Target, small ribosomal subunit protein uS8m from Schizosaccharomyces: MQLHYVFSHLQNSFRARKSLASVPNCNSVLELCAVLYHQGFLSSIQRGDIHGPDALPTITTRQNVATRRLWLGLKYFEGKPVLHYIRAVSKPSRKVNLTPSELLQFAKGRKVSFVNGLEPAEVGIVETKHGIMSIDDAIKNNLGGNVICRVK

Starting design, a 77-residue minibinder: GPSLSPSDLSAEQLRILAEAVARIPANSDQIVELRDPETGRRYFVDVKKFRLDDDPRSRRFRIIVLFPDGRPLEYEQ

The two are predicted to dock like this:
Amino acid sequence: MQLHYVFSHLQNSFRARKSLASVPNCNSVLELCAVLYHQGFLSSIQRGDIHGPDALPTITTRQNVATRRLWLGLKYFEGKPVLHYIRAVSKPSRKVNLTPSELLQFAKGRKVSFVNGLEPAEVGIVETKHGIMSIDDAIKNNLGGNVICRVK
Amino acid sequence: GPSLSPSDLSAEQLRILAEAVARIPANSDQIVELRDPETGRRYFVDVKKFRLDDDPRSRRFRIIVLFPDGRPLEYEQ
Repeated sequence: MQLHYVFSHLQNSFRARKSLASVPNCNSVLELCAVLYHQGFLSSIQRGDIHGPDALPTITTRQNVATRRLWLGLKYFEGKPVLHYIRAVSKPSRKVNLTPSELLQFAKGRKVSFVNGLEPAEVGIVETKHGIMSIDDAIKNNLGGNVICRVK
Repeated sequence: GPSLSPSDLSAEQLRILAEAVARIPANSDQIVELRDPETGRRYFVDVKKFRLDDDPRSRRFRIIVLFPDGRPLEYEQ
């Protein structure tokens, strides 16, 4: 799985004004999309196949798992994408791993590890030992981790 | 057993499911995040909402929740 593909695909799909976008059906992608959904950037997350969301109840099995996709409902307000941008923070060449205290400073807008802090209304997303979550949730749970992206 | 009942879920889990069901369009589904009340660990369920009548104004729905371990929870709303 490559989360950077998901970032680009979502931005391209919103720019094309699509109602739905498909992404790989894997746990890290699902966790990322769940954060986006809870933050109000997506209207739905459904399972399906390459052609679209499931029309009938379908259980993911060992036999069909390779064909399964996640389908994301893209959200618009007054004709404009609700997701303004989604940008990687950590890259394969440079990981941004922050402690809980560093995440707090970053969320307050302070520069940490050569990365500008979050802007007002910007959401940071971090990969922790307990999964991918918003930076706010990581701070509440005293977790640090790899800062994946920033979303507005 | 192979199926779940509402008594197998915490009050918080039931509240989250009810809120999600209210937002799901008829004959559609949604992935919903739940938390294990004892461990706090999160997991994802597929919530499917089926209209029971041919009348689009009907408020009778069959709800099927598919848990990660394969056990379903099924009820009418």

The site on the target comprised a helical face bearing Leu30, Glu31, Ala34, Tyr37 and His38, a strand from Ser43 to Arg47, and a loop from Asp54 to Ile59. The binder's first strand paired with the target strand, its second reached both helix and loop, and its third touched the loop. All structures and all effects on binding were computed, not measured. Each variant was made from the best binder so far, termed the reference.

The variant combining serine 28 to glycine and aspartate 29 to serine showed greatly improved predicted binding over the starting design. Position 28 had no steady target contact before or after, and Ser29 kept the hydrogen bond to target Gln46 while losing the packing against it. Binder Phe50 shifted from target Pro57 to Leu56. Removing a negative charge near target Asp54 may have helped, as may glycine's backbone freedom, but the two were not separated. This variant became the reference.

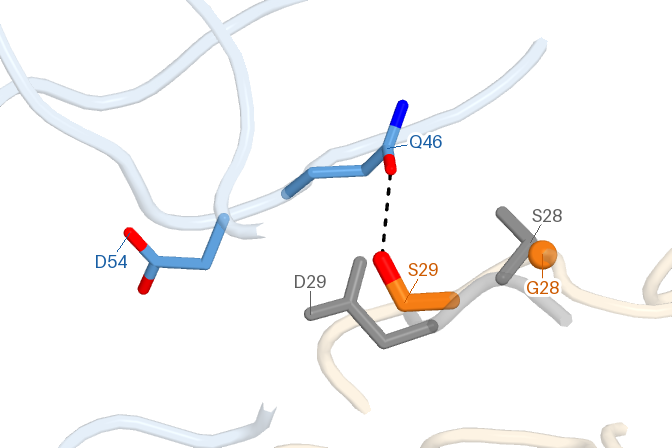
Aspartate 29 to serine and serine 28 to glycine, with old side chains in gray, new ones in orange, and target Gln46 and Asp54 in blue. Here and below, any dashes link polar atoms that lie close in one sampled model; only those that persist from model to model count as bonds in the text.

With isoleucine 31 to glutamine, glutamate 33 to tyrosine, aspartate 46 to serine and phenylalanine 50 to valine, predicted affinity decreased sharply. No reliable complex could be modelled. In the reference, Ile31 lay against target Leu30, Ile45, Gln46 and Arg47, and binder Asp46 formed a salt bridge with that arginine. Losing hydrophobic packing and charge pairing together may have undermined the interface.

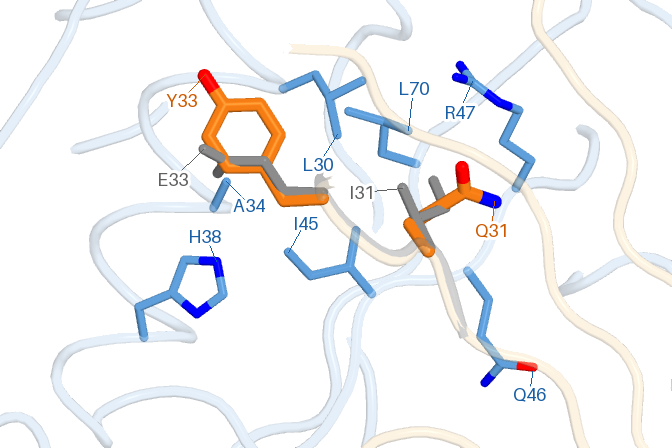
Isoleucine 31 to glutamine and glutamate 33 to tyrosine, overlaid on the reference pose near target Leu30, His38, Ile45 and Arg47.

Versus the reference, a variant carrying serine 29 to asparagine, isoleucine 31 to leucine and lysine 48 to asparagine was predicted to bind worse. Asn29 added a hydrogen bond to the backbone of target Asp54, but Asn48 lost the lysine's bond to the backbone of target Ala55. Leu31 preserved the strand pairing yet no longer reached target Leu30, suggesting that side-chain shape mattered there.

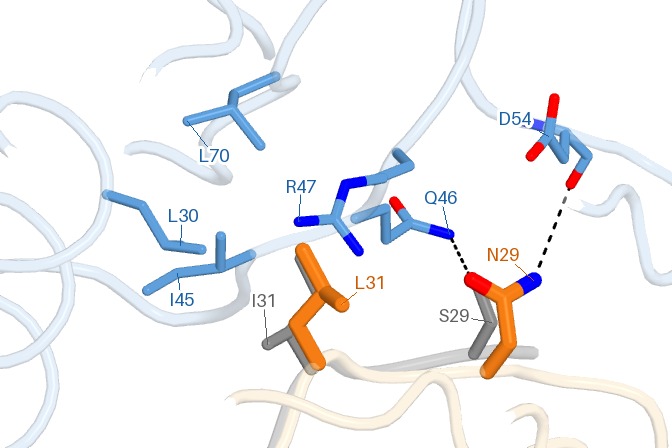
Isoleucine 31 to leucine and serine 29 to asparagine, with target Leu30, Ile45, Gln46 and Asp54.

The variant with glutamine 30 to alanine, isoleucine 31 to valine and lysine 48 to phenylalanine showed greatly reduced predicted binding. Gln30 had rested against target Tyr37, Ser44 and Ile45 and hydrogen-bonded to the Ile45 backbone, whereas alanine held no steady contact. The binder docked differently, with Val31 at target Ile59 and Phe48 at target Leu30. Shortening adjacent side chains plausibly loosened the first strand's hold.

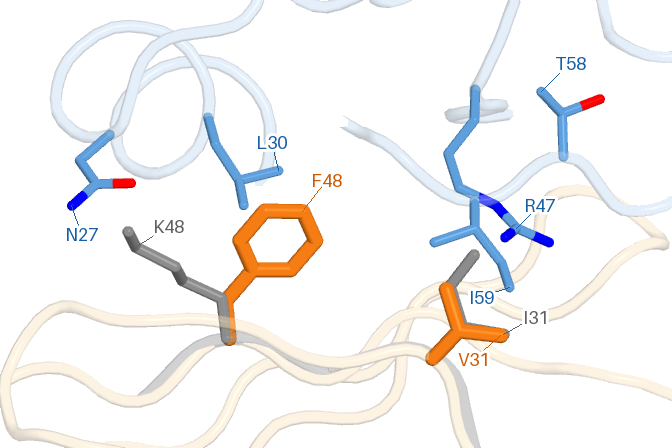
Isoleucine 31 to valine and lysine 48 to phenylalanine near target Leu30 and Ile59, with the reference overlaid on the variant's pose.

After mutation of serine 29 to glycine and aspartate 46 to asparagine, predicted affinity was roughly maintained. Gly29 bonded to target Gln46 through its backbone, and Asn46 replaced the salt bridge to target Arg47 with a hydrogen bond while staying packed against it. A neutral polar partner therefore appeared adequate for this arginine. The reference was kept.

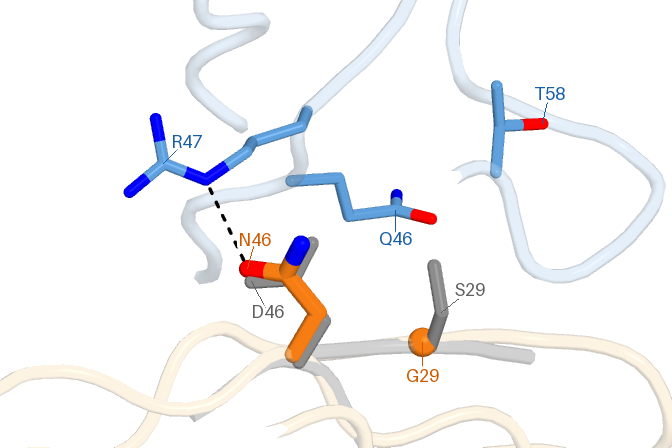
Aspartate 46 to asparagine and serine 29 to glycine, with target Gln46, Arg47 and Thr58.

A variant pairing glutamate 33 to tryptophan with phenylalanine 44 to leucine was predicted to bind far worse than the reference. Trp33 exchanged a hydrogen bond to target His38 for contact with target Ala34. Phe44 had covered Leu30, Glu31 and Ala34 on the target helix, but leucine reached only Leu30, and binder Gln30 and Ile31 also lost some packing. Either the missing ring or the bulky tryptophan could have disturbed these neighbours.

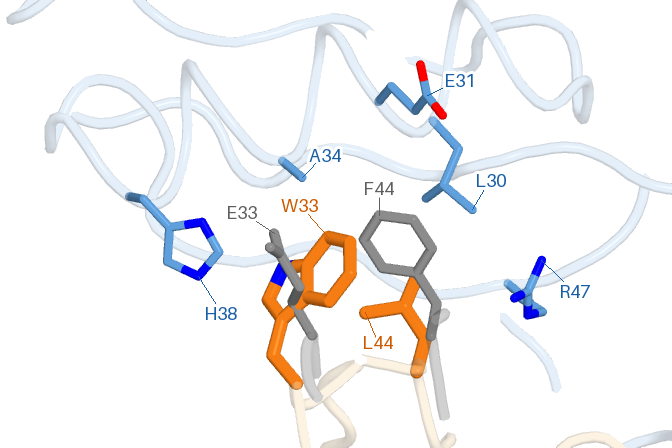
Phenylalanine 44 to leucine and glutamate 33 to tryptophan, with target Leu30, Glu31, Ala34 and His38.

The variant carrying glutamate 33 to aspartate, phenylalanine 44 to isoleucine and lysine 48 to arginine showed much weaker predicted binding. It could not be placed on the target with confidence. Although each mutation preserved charge or hydrophobicity, a branched isoleucine cannot reproduce the flat face that Phe44 presented to the target helix, which offered one possible explanation.

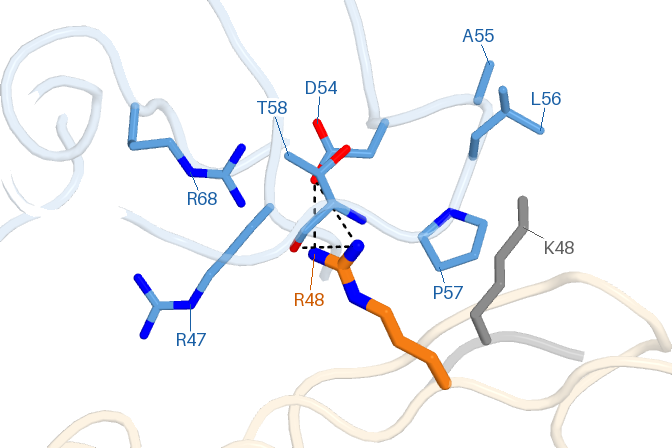
Lysine 48 to arginine, with target Arg47 and the target loop from Asp54 to Thr58.

With arginine 23 to lysine, glutamate 33 to aspartate and arginine 42 to leucine, computed affinity stayed about level. Position 23 still only grazed target Tyr37, and Asp33 retained the hydrogen bond to target His38. Leu42 lay against target Glu31 but gave up both the salt bridge to it and a hydrogen bond to the backbone of target Ile132. Those polar interactions seemed dispensable here. None of the mutations was carried forward.

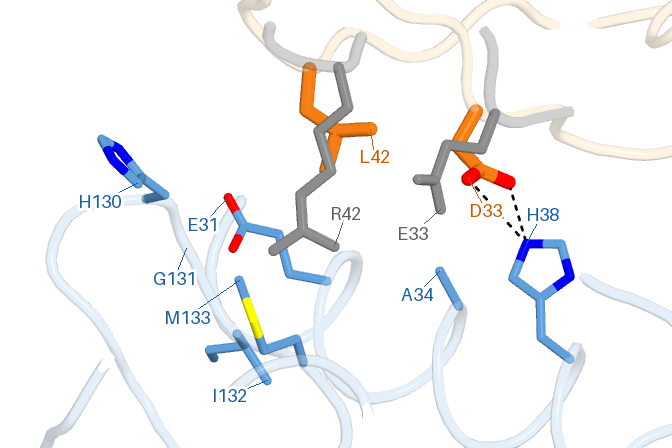
Arginine 42 to leucine and glutamate 33 to aspartate, with target Glu31, His38 and Ile132.

Versus the reference, the combination of serine 29 to asparagine, lysine 48 to phenylalanine and leucine 66 to valine was predicted to bind better. Phe48 gave up the hydrogen bond to target Ala55 and spread across target Asp54, Leu56 and Pro57. Asn29 reached the backbone of target Asp54, while Val66 largely withdrew from the loop. An aromatic ring probably suited the loop's leucine and proline, although its effect was not isolated. All three mutations entered the new reference.

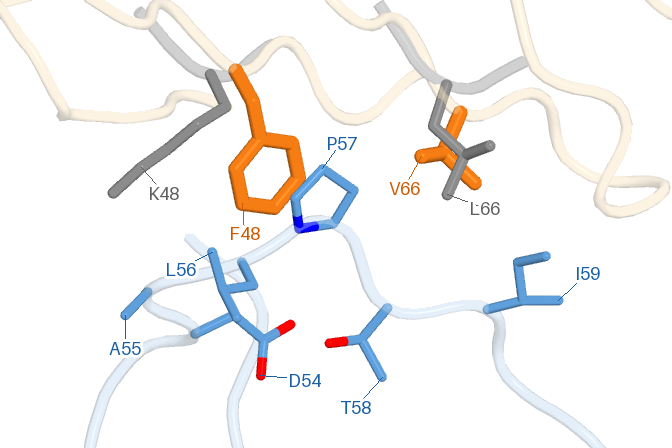
Lysine 48 to phenylalanine and leucine 66 to valine, with the target loop from Asp54 to Ile59.

The variant with asparagine 29 to glutamine, glutamine 30 to glycine, phenylalanine 44 to lysine and valine 66 to leucine showed greatly reduced predicted binding. The binder adopted another pose, in which Gly30 had no steady contact, Lys44 lay at target Pro57, and Leu66 met target Leu30, Ile45 and Arg47. Removing the Gln30 side chain and placing a charge at position 44 probably disfavored the original arrangement.

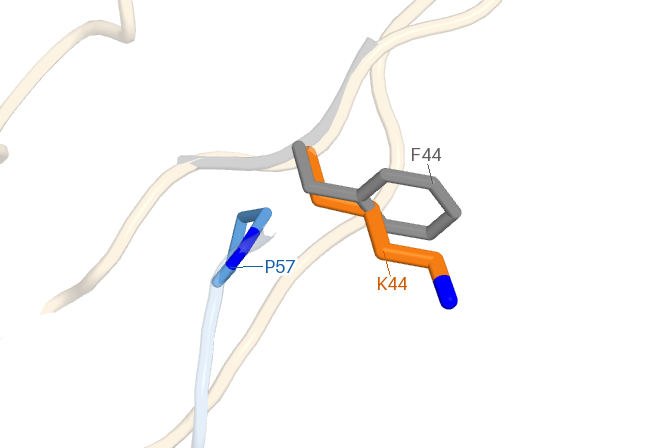
Phenylalanine 44 to lysine near target Pro57, with the reference overlaid on the variant's pose.

After mutation of phenylalanine 44 to leucine, phenylalanine 48 to aspartate, phenylalanine 50 to histidine and glycine 70 to glutamate, predicted affinity fell steeply. No dependable binding mode emerged. The phenylalanines had covered the target helix and loop, whereas Gly70 had only brushed target Ile59. Lost hydrophobic surface was a likely cause, perhaps compounded by repulsion between binder Asp48 and target Asp54.

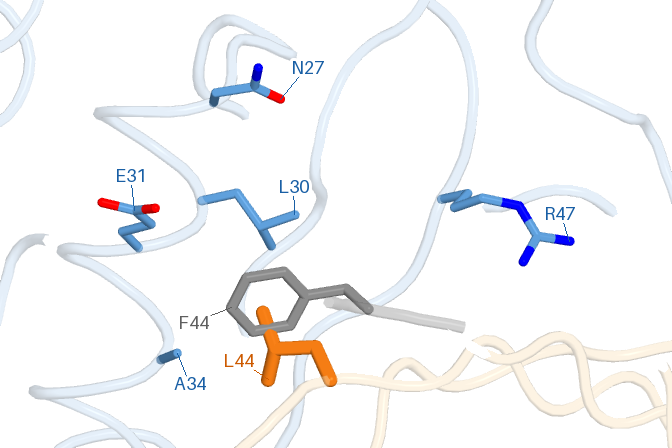
Phenylalanine 44 to leucine, with target Leu30, Glu31 and Ala34.

A variant combining arginine 42 to glutamine, aspartate 46 to asparagine and phenylalanine 48 to isoleucine was predicted to bind far worse than the reference. The salt bridges to target Glu31 and Arg47 disappeared, and Ile48 touched target Pro57 and Ile59 but no longer Asp54 or Leu56. Binder Gln30 also lost contact with target Tyr37. Each bridge had previously been removed without evident cost, pointing to the missing ring or to the accumulated losses.

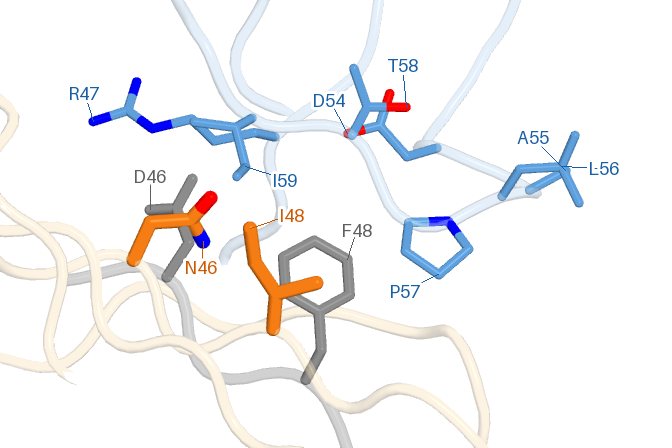
Phenylalanine 48 to isoleucine and aspartate 46 to asparagine, with target Arg47, Asp54, Leu56, Pro57 and Ile59.

The variant carrying asparagine 27 to aspartate, glutamine 30 to alanine, isoleucine 31 to valine and phenylalanine 44 to tyrosine showed much weaker predicted binding. Its placement was too uncertain to assign contacts. Asn27 had made no steady contact, but the Ala30 and Val31 pair had already accompanied a large decline. The effect of the added hydroxyl at position 44 therefore remained unresolved.

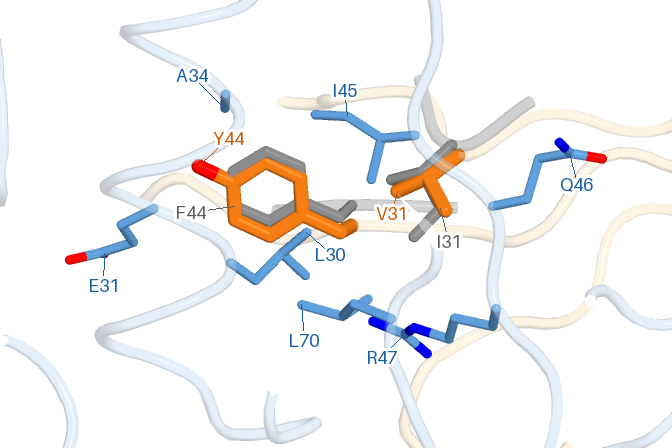
Isoleucine 31 to valine and phenylalanine 44 to tyrosine, with target Leu30, Glu31, Ala34 and Ile45.

With proline 6 to leucine, asparagine 29 to serine, isoleucine 64 to valine and valine 66 to leucine, predicted affinity increased. Leu66 regained the packing against target Pro57, Thr58 and Ile59 that valine had scarcely made. Val64 stayed on target Pro57, Ser29 kept only the hydrogen bond to target Gln46, and position 6 had no steady contact. The longer reach of Leu66 was the most apparent explanation, though it was not tested alone. This variant became the reference.

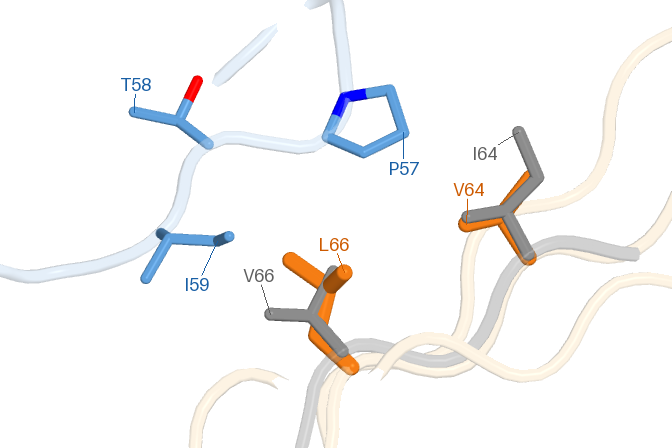
Valine 66 to leucine and isoleucine 64 to valine, with target Pro57, Thr58 and Ile59.

Versus the reference, the variant with isoleucine 31 to valine and phenylalanine 44 to tryptophan was predicted to bind far worse. The binder was repositioned, taking Val31 to target Ile59 and Trp44 to target Pro57. Both original side chains had met at target Leu30, so shrinking one while enlarging the other may have spoiled a close fit.

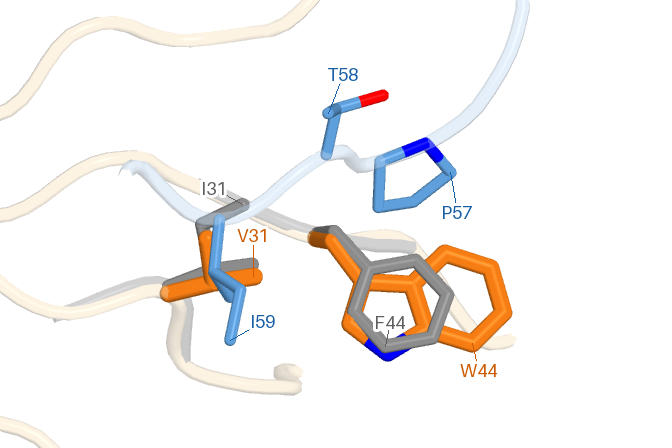
Isoleucine 31 to valine and phenylalanine 44 to tryptophan near target Pro57, Thr58 and Ile59, with the reference overlaid on the variant's pose.

The variant combining glutamine 30 to leucine, glutamate 33 to proline, leucine 66 to tyrosine and glycine 70 to serine showed greatly reduced predicted binding. Modelling gave no trustworthy complex. Leucine cannot supply the side-chain hydrogen bond that Gln30 made to target Ile45, and proline may have distorted the binder's first strand. Tyr66 could also have crowded the target loop.

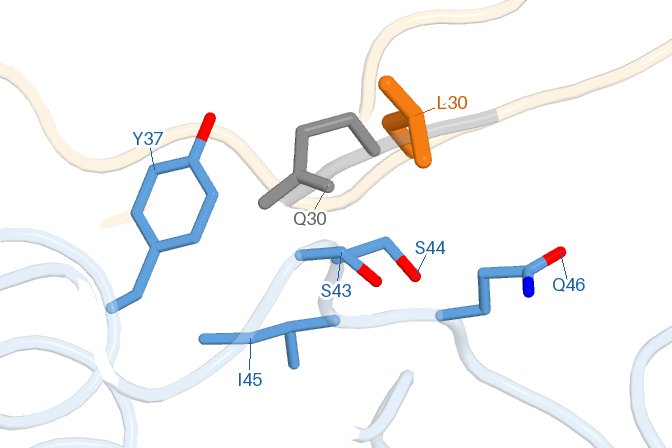
Glutamine 30 to leucine, with target Tyr37, Ser44 and Ile45.

After mutation of arginine 23 to lysine, glutamine 30 to methionine and arginine 42 to glutamate, computed affinity decreased sharply. The pose changed, and none of the new residues held a steady target contact. Because Lys23 had been tolerated earlier, the likelier causes were the loss of the Gln30 amide and the introduction of a negative charge facing target Glu31.

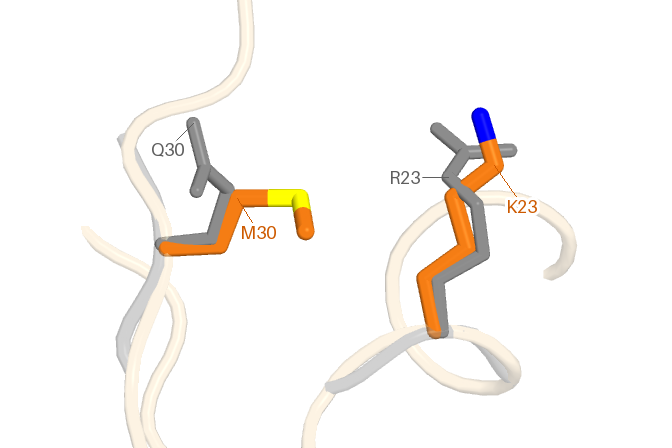
Glutamine 30 to methionine and arginine 23 to lysine, with the reference overlaid on the variant's pose and no target residue near enough to draw.

A variant pairing serine 29 to tyrosine with isoleucine 31 to glutamate was predicted to bind far worse than the reference. Its position on the target could not be established. Burying a carboxylate against target Leu30 and Ile45 would be expected to be costly, although a bulky tyrosine beside target Gln46 may have contributed.

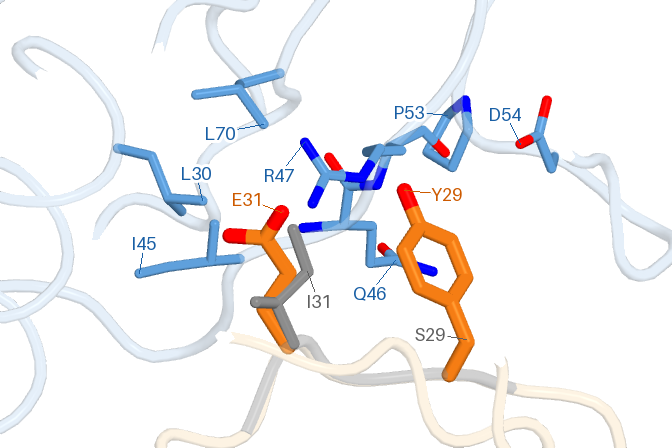
Isoleucine 31 to glutamate and serine 29 to tyrosine, overlaid on the reference pose near target Leu30, Ile45, Gln46 and Asp54.

The variant with glutamate 33 to lysine and phenylalanine 48 to tyrosine showed essentially unchanged predicted binding. Tyr48 preserved the ring's packing and added hydrogen bonds to target Asp54 and the backbone of target Thr58, while position 33 went from marginal contact to none that persisted. However, binder Asp46 came close to the like-charged target Asp54, and binder Arg42 lost its salt bridge and hydrogen bond. Gains and losses may have cancelled, and the reference was retained.

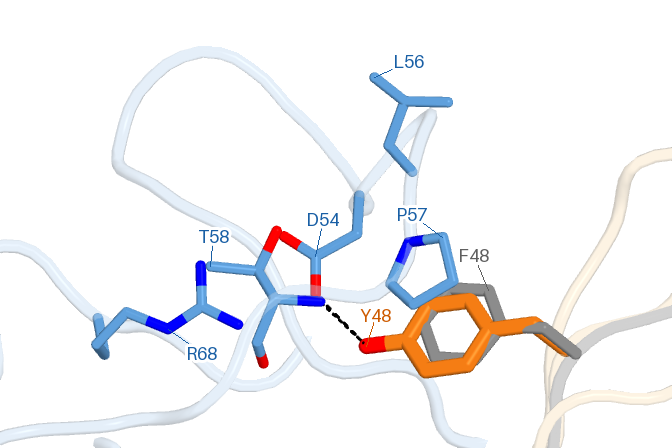
Phenylalanine 48 to tyrosine, with target Asp54, Leu56, Pro57 and Thr58.

The best design overall differed from the start by proline 6 to leucine, serine 28 to glycine, aspartate 29 to serine, lysine 48 to phenylalanine and isoleucine 64 to valine. It was predicted to bind far better than the starting design, through a confidently modelled interface.

Its sequence was: GPSLSLSDLSAEQLRILAEAVARIPANGSQIVELRDPETGRRYFVDVFKFRLDDDPRSRRFRIVVLFPDGRPLEYEQ

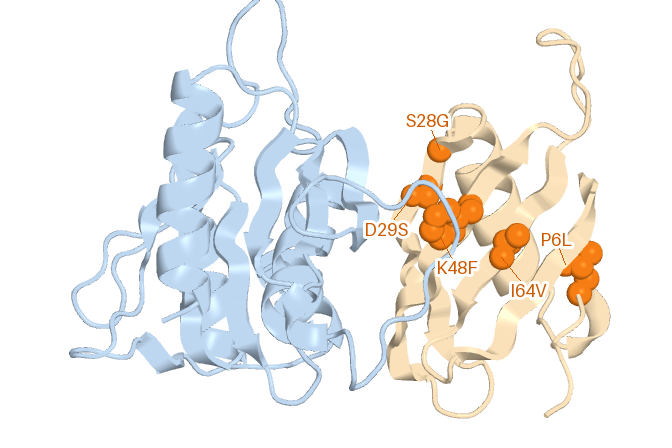
The whole final complex, with the target in pale blue, the binder in pale orange, and side chains that differ from the start as orange spheres.

Taken together, the predictions favored a binder anchored by Gln30, Ile31 and Phe44, although mutations always came in groups and individual roles were inferred. Position 30 called for an amide that could lie against target Tyr37 and bond to the backbone of target Ile45. Position 31 suited isoleucine, which reached target Leu30 while its backbone paired with the target strand, and position 44 suited a phenyl ring across the target helix. Along the target loop around Pro57, the predictions favored hydrophobic cover from an aromatic residue at binder position 48, supported by Phe50, an aliphatic residue at 64 and leucine at 66.

The surrounding polar positions were more permissive. The binder accepted neutral serine, glycine or asparagine at 29, aspartate or asparagine at 46, leucine in place of Arg42, and either charge at 33. The predictions argued against acidic residues facing target Glu31 or Asp54, against proline in the first strand, and against removing aromatic cover from the loop. Most consistently, they disfavored variants that replaced binder Gln30, Ile31 or Phe44, even with chemically similar side chains.